# Mutating a minibinder against ribosomal protein eS24

The target is small ribosomal subunit protein eS24 from Nitrososphaerota.

Target sequence: MNIEVKRDWMNKLLNRRELDLIISYESSTPRRDDVRKLIAEKYGVEVERVIVEKLESMFGTLKAKAHVHIYDTVEDAKRIERRHILRRHGLLEEVGKAG

Starting binder sequence: DEELKKLVKEMRKQLNEVEELIKNLPDDEEVKNFKNDIKMLLEMADDFEYALENGLADEEDKEDAKFFVKLAKKAKKLAKELVKEKKSQ

The predicted pose of the binder on its target:
Amino acid sequence: MNIEVKRDWMNKLLNRRELDLIISYESSTPRRDDVRKLIAEKYGVEVERVIVEKLESMFGTLKAKAHVHIYDTVEDAKRIERRHILRRHGLLEEVGKAG
Amino acid sequence: DEELKKLVKEMRKQLNEVEELIKNLPDDEEVKNFKNDIKMLLEMADDFEYALENGLADEEDKEDAKFFVKLAKKAKKLAKELVKEKKSQ
Repeated sequence: MNIEVKRDWMNKLLNRRELDLIISYESSTPRRDDVRKLIAEKYGVEVERVIVEKLESMFGTLKAKAHVHIYDTVEDAKRIERRHILRRHGLLEEVGKAG
Repeated sequence: DEELKKLVKEMRKQLNEVEELIKNLPDDEEVKNFKNDIKMLLEMADDFEYALENGLADEEDKEDAKFFVKLAKKAKKLAKELVKEKKSQ
């Protein structure tokens, strides 16, 4: 698996680094956890600071596009990502309680 | 719940002011990214309001709201800097 960083940008508001990646692979589409671990290793940061926001294969190629956040702290990552997850769970909890 | 309601109201007020500050900026990549961040924060304000309306709010929501109010105020500071930067170009 080879990773090309297309954009690398510091988000001063959210205290996170933003990465746009092109990932080239040989056999199977990489998983979010695989990308997360590789980026954490590449940048020397705790895996909890790395969130793979988007991972989409490019049809007819052995390439995928990814968008990754590297937060300044684990606490910021948890709080911002927790609210994002709770927003989605608000919808899932509504369906689950009804069902 | 009254404290969380006040915090969410303040969060939304700050973010609405940010939208007014940046609405006439040229829509380059930096401005587009900033607008997307503000939209995300407004959606989080909606989530807090949903929790309040449905009796789902807890103490962790209150602490999170305090954090997001600070973030919204930071967004306004950054929006003013962005406006100055774009007008000086």

All structures and binding effects described here are predicted by computer rather than measured in a lab.

Step 1. Mutating the binder with Leu21→Ile, Met40→Phe and Lys70→Ala gives a design that ranks better than the start. On helix 2, Met40 touches the target's Leu14, while the phenylalanine ring also reaches Ile80 and Arg82. Positions 21 and 70 make no lasting target contact, so the broader packing is the likeliest explanation, though it is not tested alone. This design becomes the template, the base for further mutations.

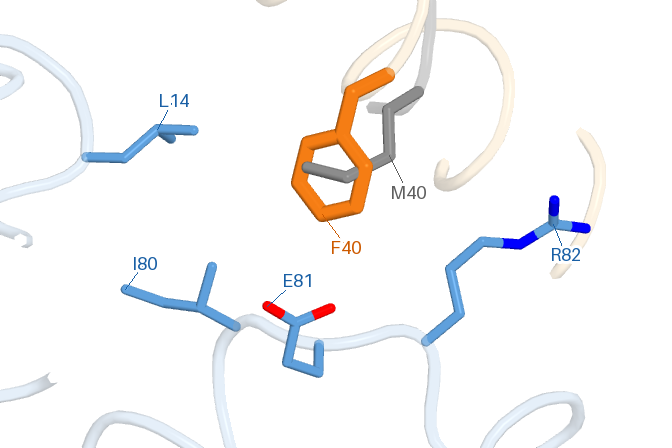
Met40→Phe near Leu14, Ile80 and Arg82, with the old side chain in gray, the new one in orange and target residues in blue. In every panel, a dashed line is a polar contact in that particular model; the description keeps to bonds found in a majority of the models.

Step 2. Asn33→Asp with Asp58→Thr ranks better, and both join the template. Aspartate keeps asparagine's contact with the target's Trp9 and adds a salt bridge to Arg7, a plausible benefit of putting a charge on the same shape. Loop position 58, previously without a stable contact, now grazes the target's Arg83 and may also contribute.

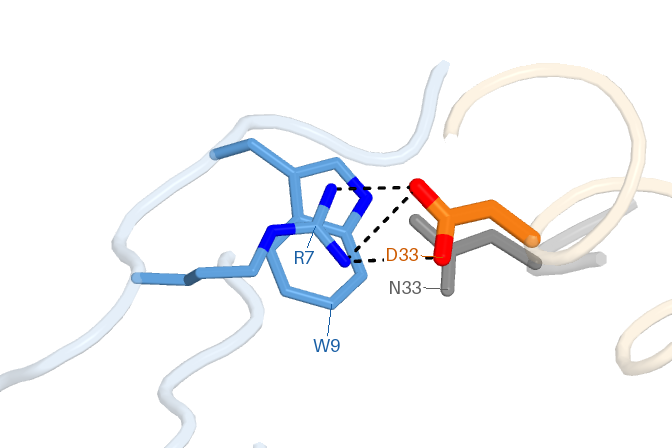
Asn33→Asp beside the target's Arg7 and Trp9.

Step 3. With Phe40→Tyr and Glu60→Asp, the design ranks worse, so the template stays. Tyrosine hydrogen-bonds to the target backbone at Ile80 and Arg82 but loses phenylalanine's contact with Leu14. Position 60 stays off the interface, which suggests that the new bonds do not repay the lost hydrophobic packing.

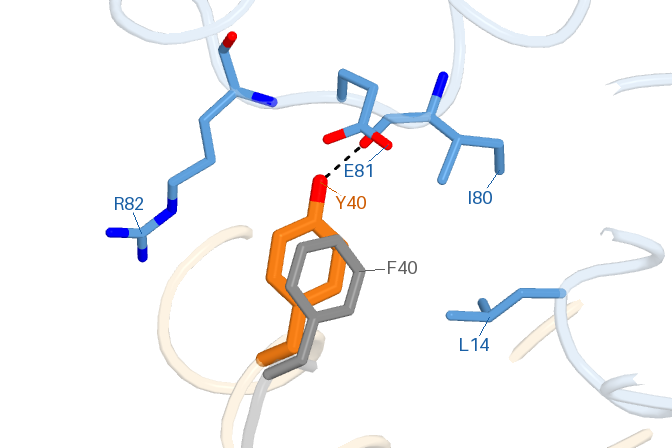
Phe40→Tyr among the target's Leu14, Ile80 and Arg82.

Step 4. Asp33→Trp plus Phe40→Gln ranks far worse. Tryptophan leaves the target's Arg7 and Trp9 to lie against His67, and the polar glutamine only brushes Leu14, Arg16 and Ile80. A salt bridge and the ring's packing vanish together, and either loss could matter.

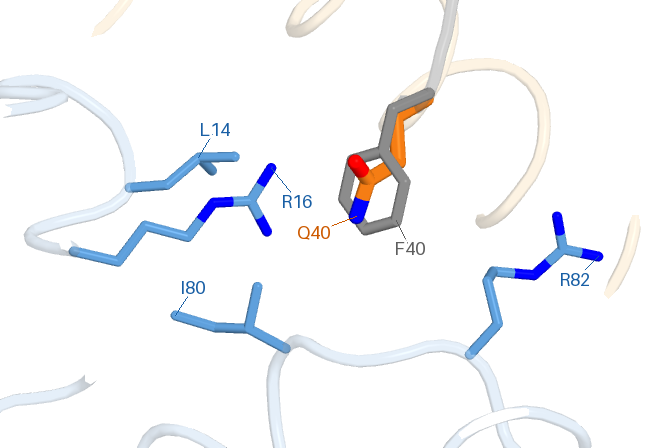
Phe40→Gln with the target's Leu14, Arg16, Ile80 and Arg82.

Step 5. The combination of Asp33→Gln, Thr58→Trp and Phe67→Trp ranks much worse than the template. Glutamine hydrogen-bonds to the target's Trp9 but has no charge to pair with Arg7. Trp58 finds the target's Lys97, while Trp67 on helix 3 covers Arg79 and Ile80 as phenylalanine does. The missing salt bridge is one suspect, and the added bulk is another.

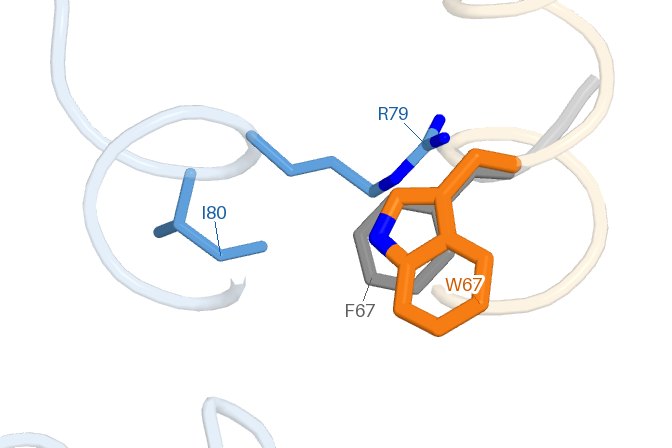
Phe67→Trp next to the target's Arg79 and Ile80.

Step 6. Pairing Asp33→Gln with Phe40→Tyr ranks far worse. Gln33 still rests on the target's Trp9 without the Arg7 salt bridge, and Tyr40 again trades Leu14 for backbone hydrogen bonds. The drop exceeds that of step 3, which shares the tyrosine, hinting that losing Asp33 carries its own cost.

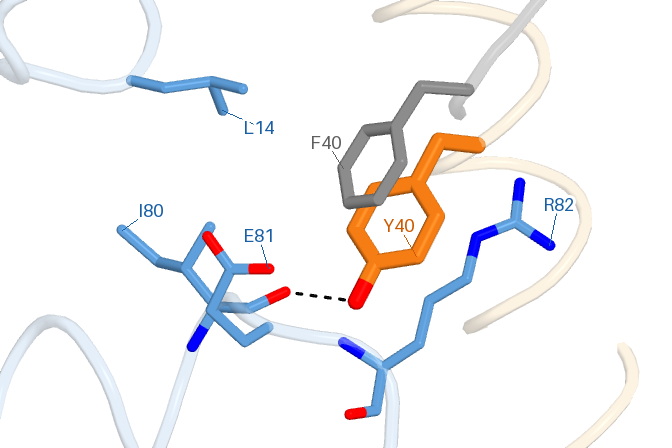
Phe40→Tyr and the target's Leu14, Ile80, Glu81 and Arg82.

Step 7. Asp47→Glu and Leu71→Arg together rank worse. Glutamate keeps the charge, yet the salt bridge to the target's Arg82 fades to a faint contact, so length seems to matter. Arg71 replaces leucine's packing against the target's Leu13 with a hydrogen bond to its backbone, perhaps a poor exchange beside a greasy side chain.

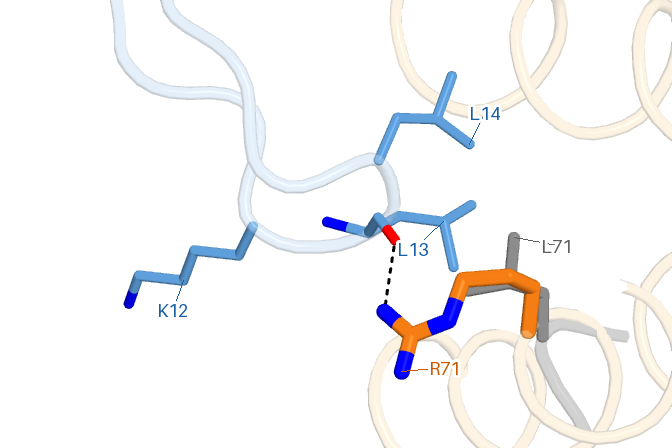
Leu71→Arg alongside the target's Lys12, Leu13 and Leu14.

Step 8. A design carrying Asp37→Met, Thr58→Tyr and Phe68→Asp ranks far worse. It cannot be placed reliably on the target, so there are no new contacts to explain the result. Removing Asp37's hydrogen bond to the target's Asn11 could hurt, as could putting a charge in place of a hydrophobic ring on helix 3.

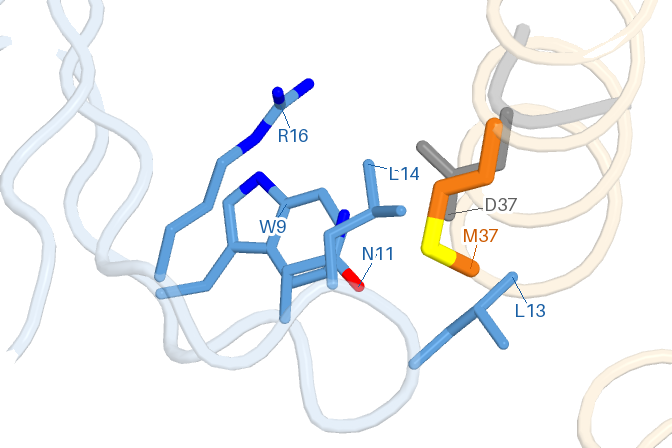
Asp37→Met with the target's Trp9, Asn11, Leu13, Leu14 and Arg16.

Step 9. Asp37→Leu with Lys74→Trp ranks much worse. In the template, Asp37 hydrogen-bonds to the target's Asn11, and Lys74 to the backbone of the target's Lys12. Both bonds disappear. Each new side chain lies against the target's Leu13, and leucine also touches Leu14, but this packing apparently cannot replace the polar links.

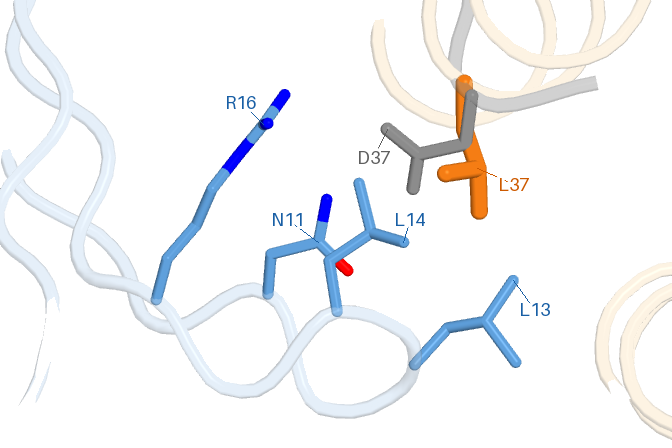
Asp37→Leu near the target's Asn11, Leu13 and Leu14.

Step 10. After Leu41→Val and Met44→Arg, both on helix 2, the binder ranks worse. The shorter valine loses a light touch on the target's Leu13 and Leu14. Arginine gives up methionine's packing against the target's Arg82 and bonds to the backbone of Arg79 and Ile80. Another positive charge may be unwelcome in this arginine-rich stretch.

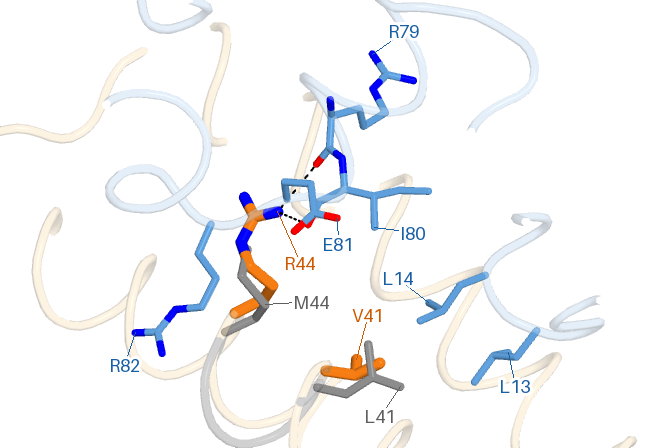
Met44→Arg and Leu41→Val with the target's Leu13, Leu14 and Arg79 through Arg82.

Step 11. The pair Asp33→Val and Glu60→Tyr ranks worse. Valine keeps the contact with the target's Trp9 but not the Arg7 salt bridge, and the binder's Glu29 also stops packing against that arginine. Tyr60 newly reaches the target's Gly96, which seems too little to compensate.

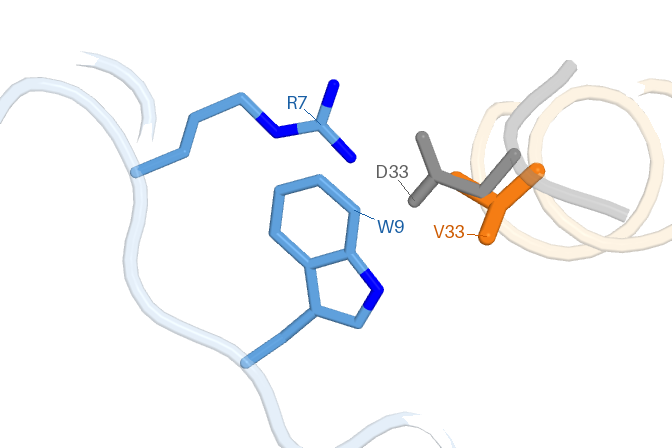
Asp33→Val by the target's Arg7 and Trp9.

Step 12. Together, Glu29→Arg, Asp37→Val and Ala75→Leu rank far worse. Position 29 goes from pairing with the target's Arg7 to facing it with a like charge. Val37 exchanges the hydrogen bond to the target's Asn11 for packing against Leu13 and Leu14, while position 75 touches Leu13 either way. The binder's Lys74 loses its backbone bond too, leaving several plausible causes.

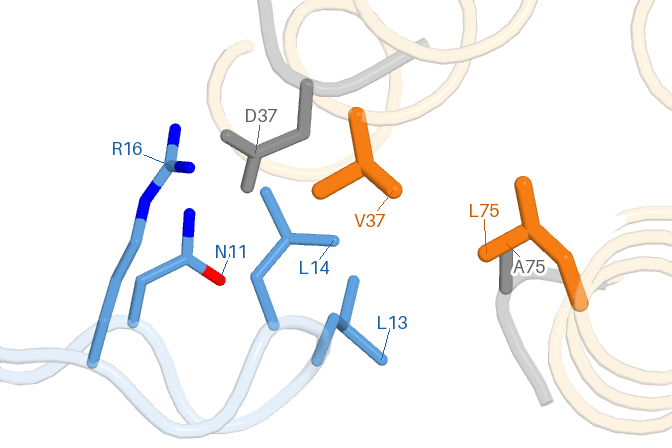
Asp37→Val and Ala75→Leu around the target's Asn11, Leu13 and Leu14.

Step 13. With Asp33→Val and Asp47→Trp, the design ranks much worse. The salt bridges to the target's Arg7 and Arg82 both go, and the binder shifts, with tryptophan lying against Arg83 and Leu86. New contacts form nearby, but Val33 leaves the interface and Phe40 lets go of the target's Leu14. The two aspartates may help hold helix 2 in position.

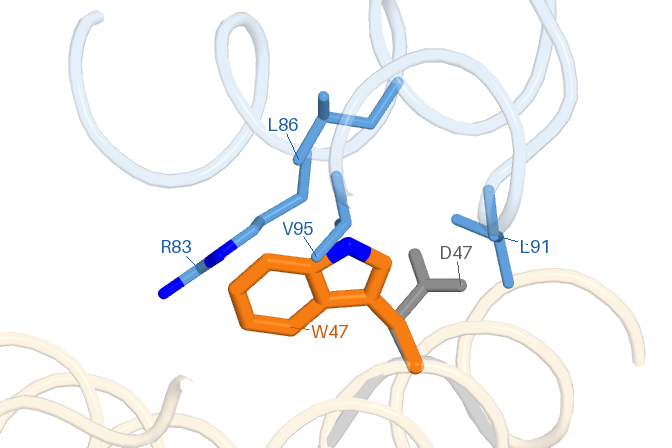
Asp47→Trp near the target's Arg83, Leu86, Leu91 and Val95, with the old binder overlaid on the new pose.

Step 14. Asp33→Met plus Lys74→Met ranks worse. The methionines preserve packing against the target's Trp9 and Leu13, respectively, but lose the Arg7 salt bridge and the hydrogen bond to the Lys12 backbone. The charged tips of the original side chains therefore look useful, at one position or both.

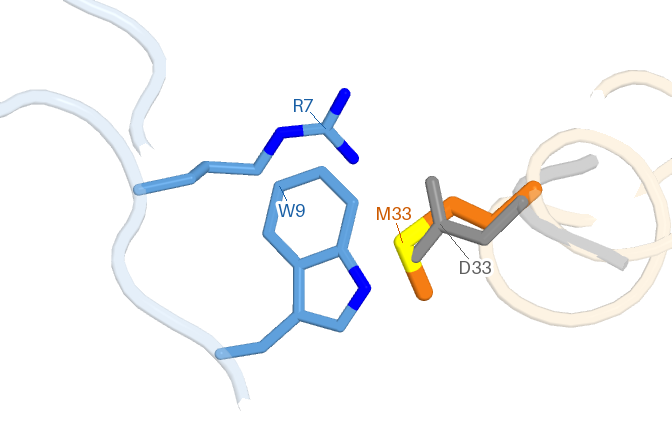
Asp33→Met with the target's Arg7 and Trp9.

Step 15. The variant with Glu29→Tyr, Asp47→Glu and Leu78→Phe ranks worse. Tyr29 and Glu47 only skim the target's Arg7 and Arg82, where the template has salt bridges. Phe78 adds the target's Lys12 to leucine's contact with Leu13, but any benefit appears to be outweighed. The template is still the one from step 2.

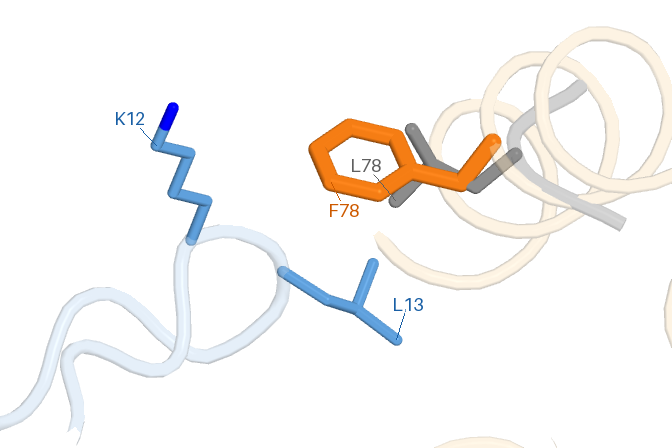
Leu78→Phe beside the target's Lys12 and Leu13.

Step 16. Glu29→Gln with Leu52→Gly ranks better, and both are kept. Glutamine still lies against the target's Arg7, though without the salt bridge, and position 52 on helix 2 has no lasting target contact before or after. The contacts do not explain this gain.

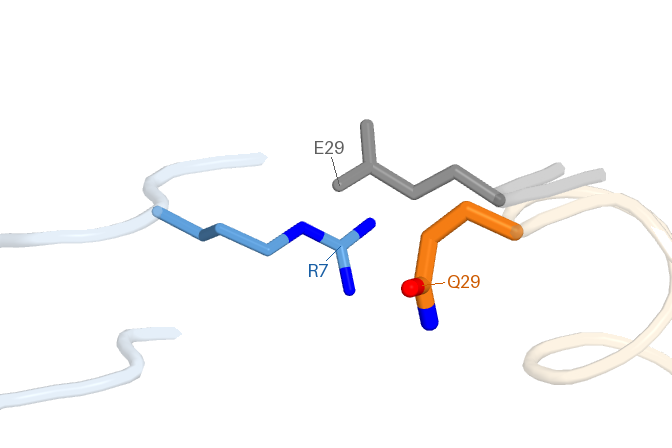
Glu29→Gln next to the target's Arg7.

The best design is the one from step 16, which ranks far better than the start and has a confidently predicted interface. It carries Leu21→Ile, Glu29→Gln, Asn33→Asp, Met40→Phe, Leu52→Gly, Asp58→Thr and Lys70→Ala.

Final binder sequence: DEELKKLVKEMRKQLNEVEEIIKNLPDDQEVKDFKNDIKFLLEMADDFEYAGENGLATEEDKEDAKFFVALAKKAKKLAKELVKEKKSQ

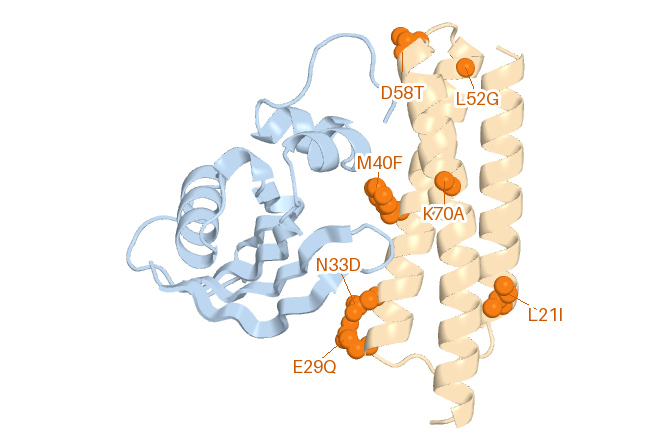
The final complex, with the target in pale blue, the binder in pale orange and side chains that differ from the start as orange spheres.

So what does this target want? On the binder's helix 2, the predictions favor a hydrophobic ring flanked by short acidic side chains. Phe40 spans the target's Leu14, Ile80 and Arg82. Asp33 pairs with the target's Arg7 while resting on Trp9, and Asp37 hydrogen-bonds to the target's Asn11. The binder's Glu43, Met44 and Asp47 gather around the target's Arg82. At position 29, a neutral glutamine is acceptable.

On helix 3, the favored design keeps Phe67 against the target's Arg79 and Ile80. Its Lys74, Ala75 and Leu78 surround the target's Leu13, with the lysine also bonding to the neighboring backbone.

The predictions disfavor tyrosine or glutamine at binder position 40, uncharged replacements for Asp33, hydrophobic ones for Asp37 or Lys74, larger side chains at 47, and arginine at 29, 44 or 71. Since the mutations always come in groups, these are patterns rather than isolated effects. Overall, predicted binding fares best when added packing leaves the polar links at 33, 37, 47 and 74 intact.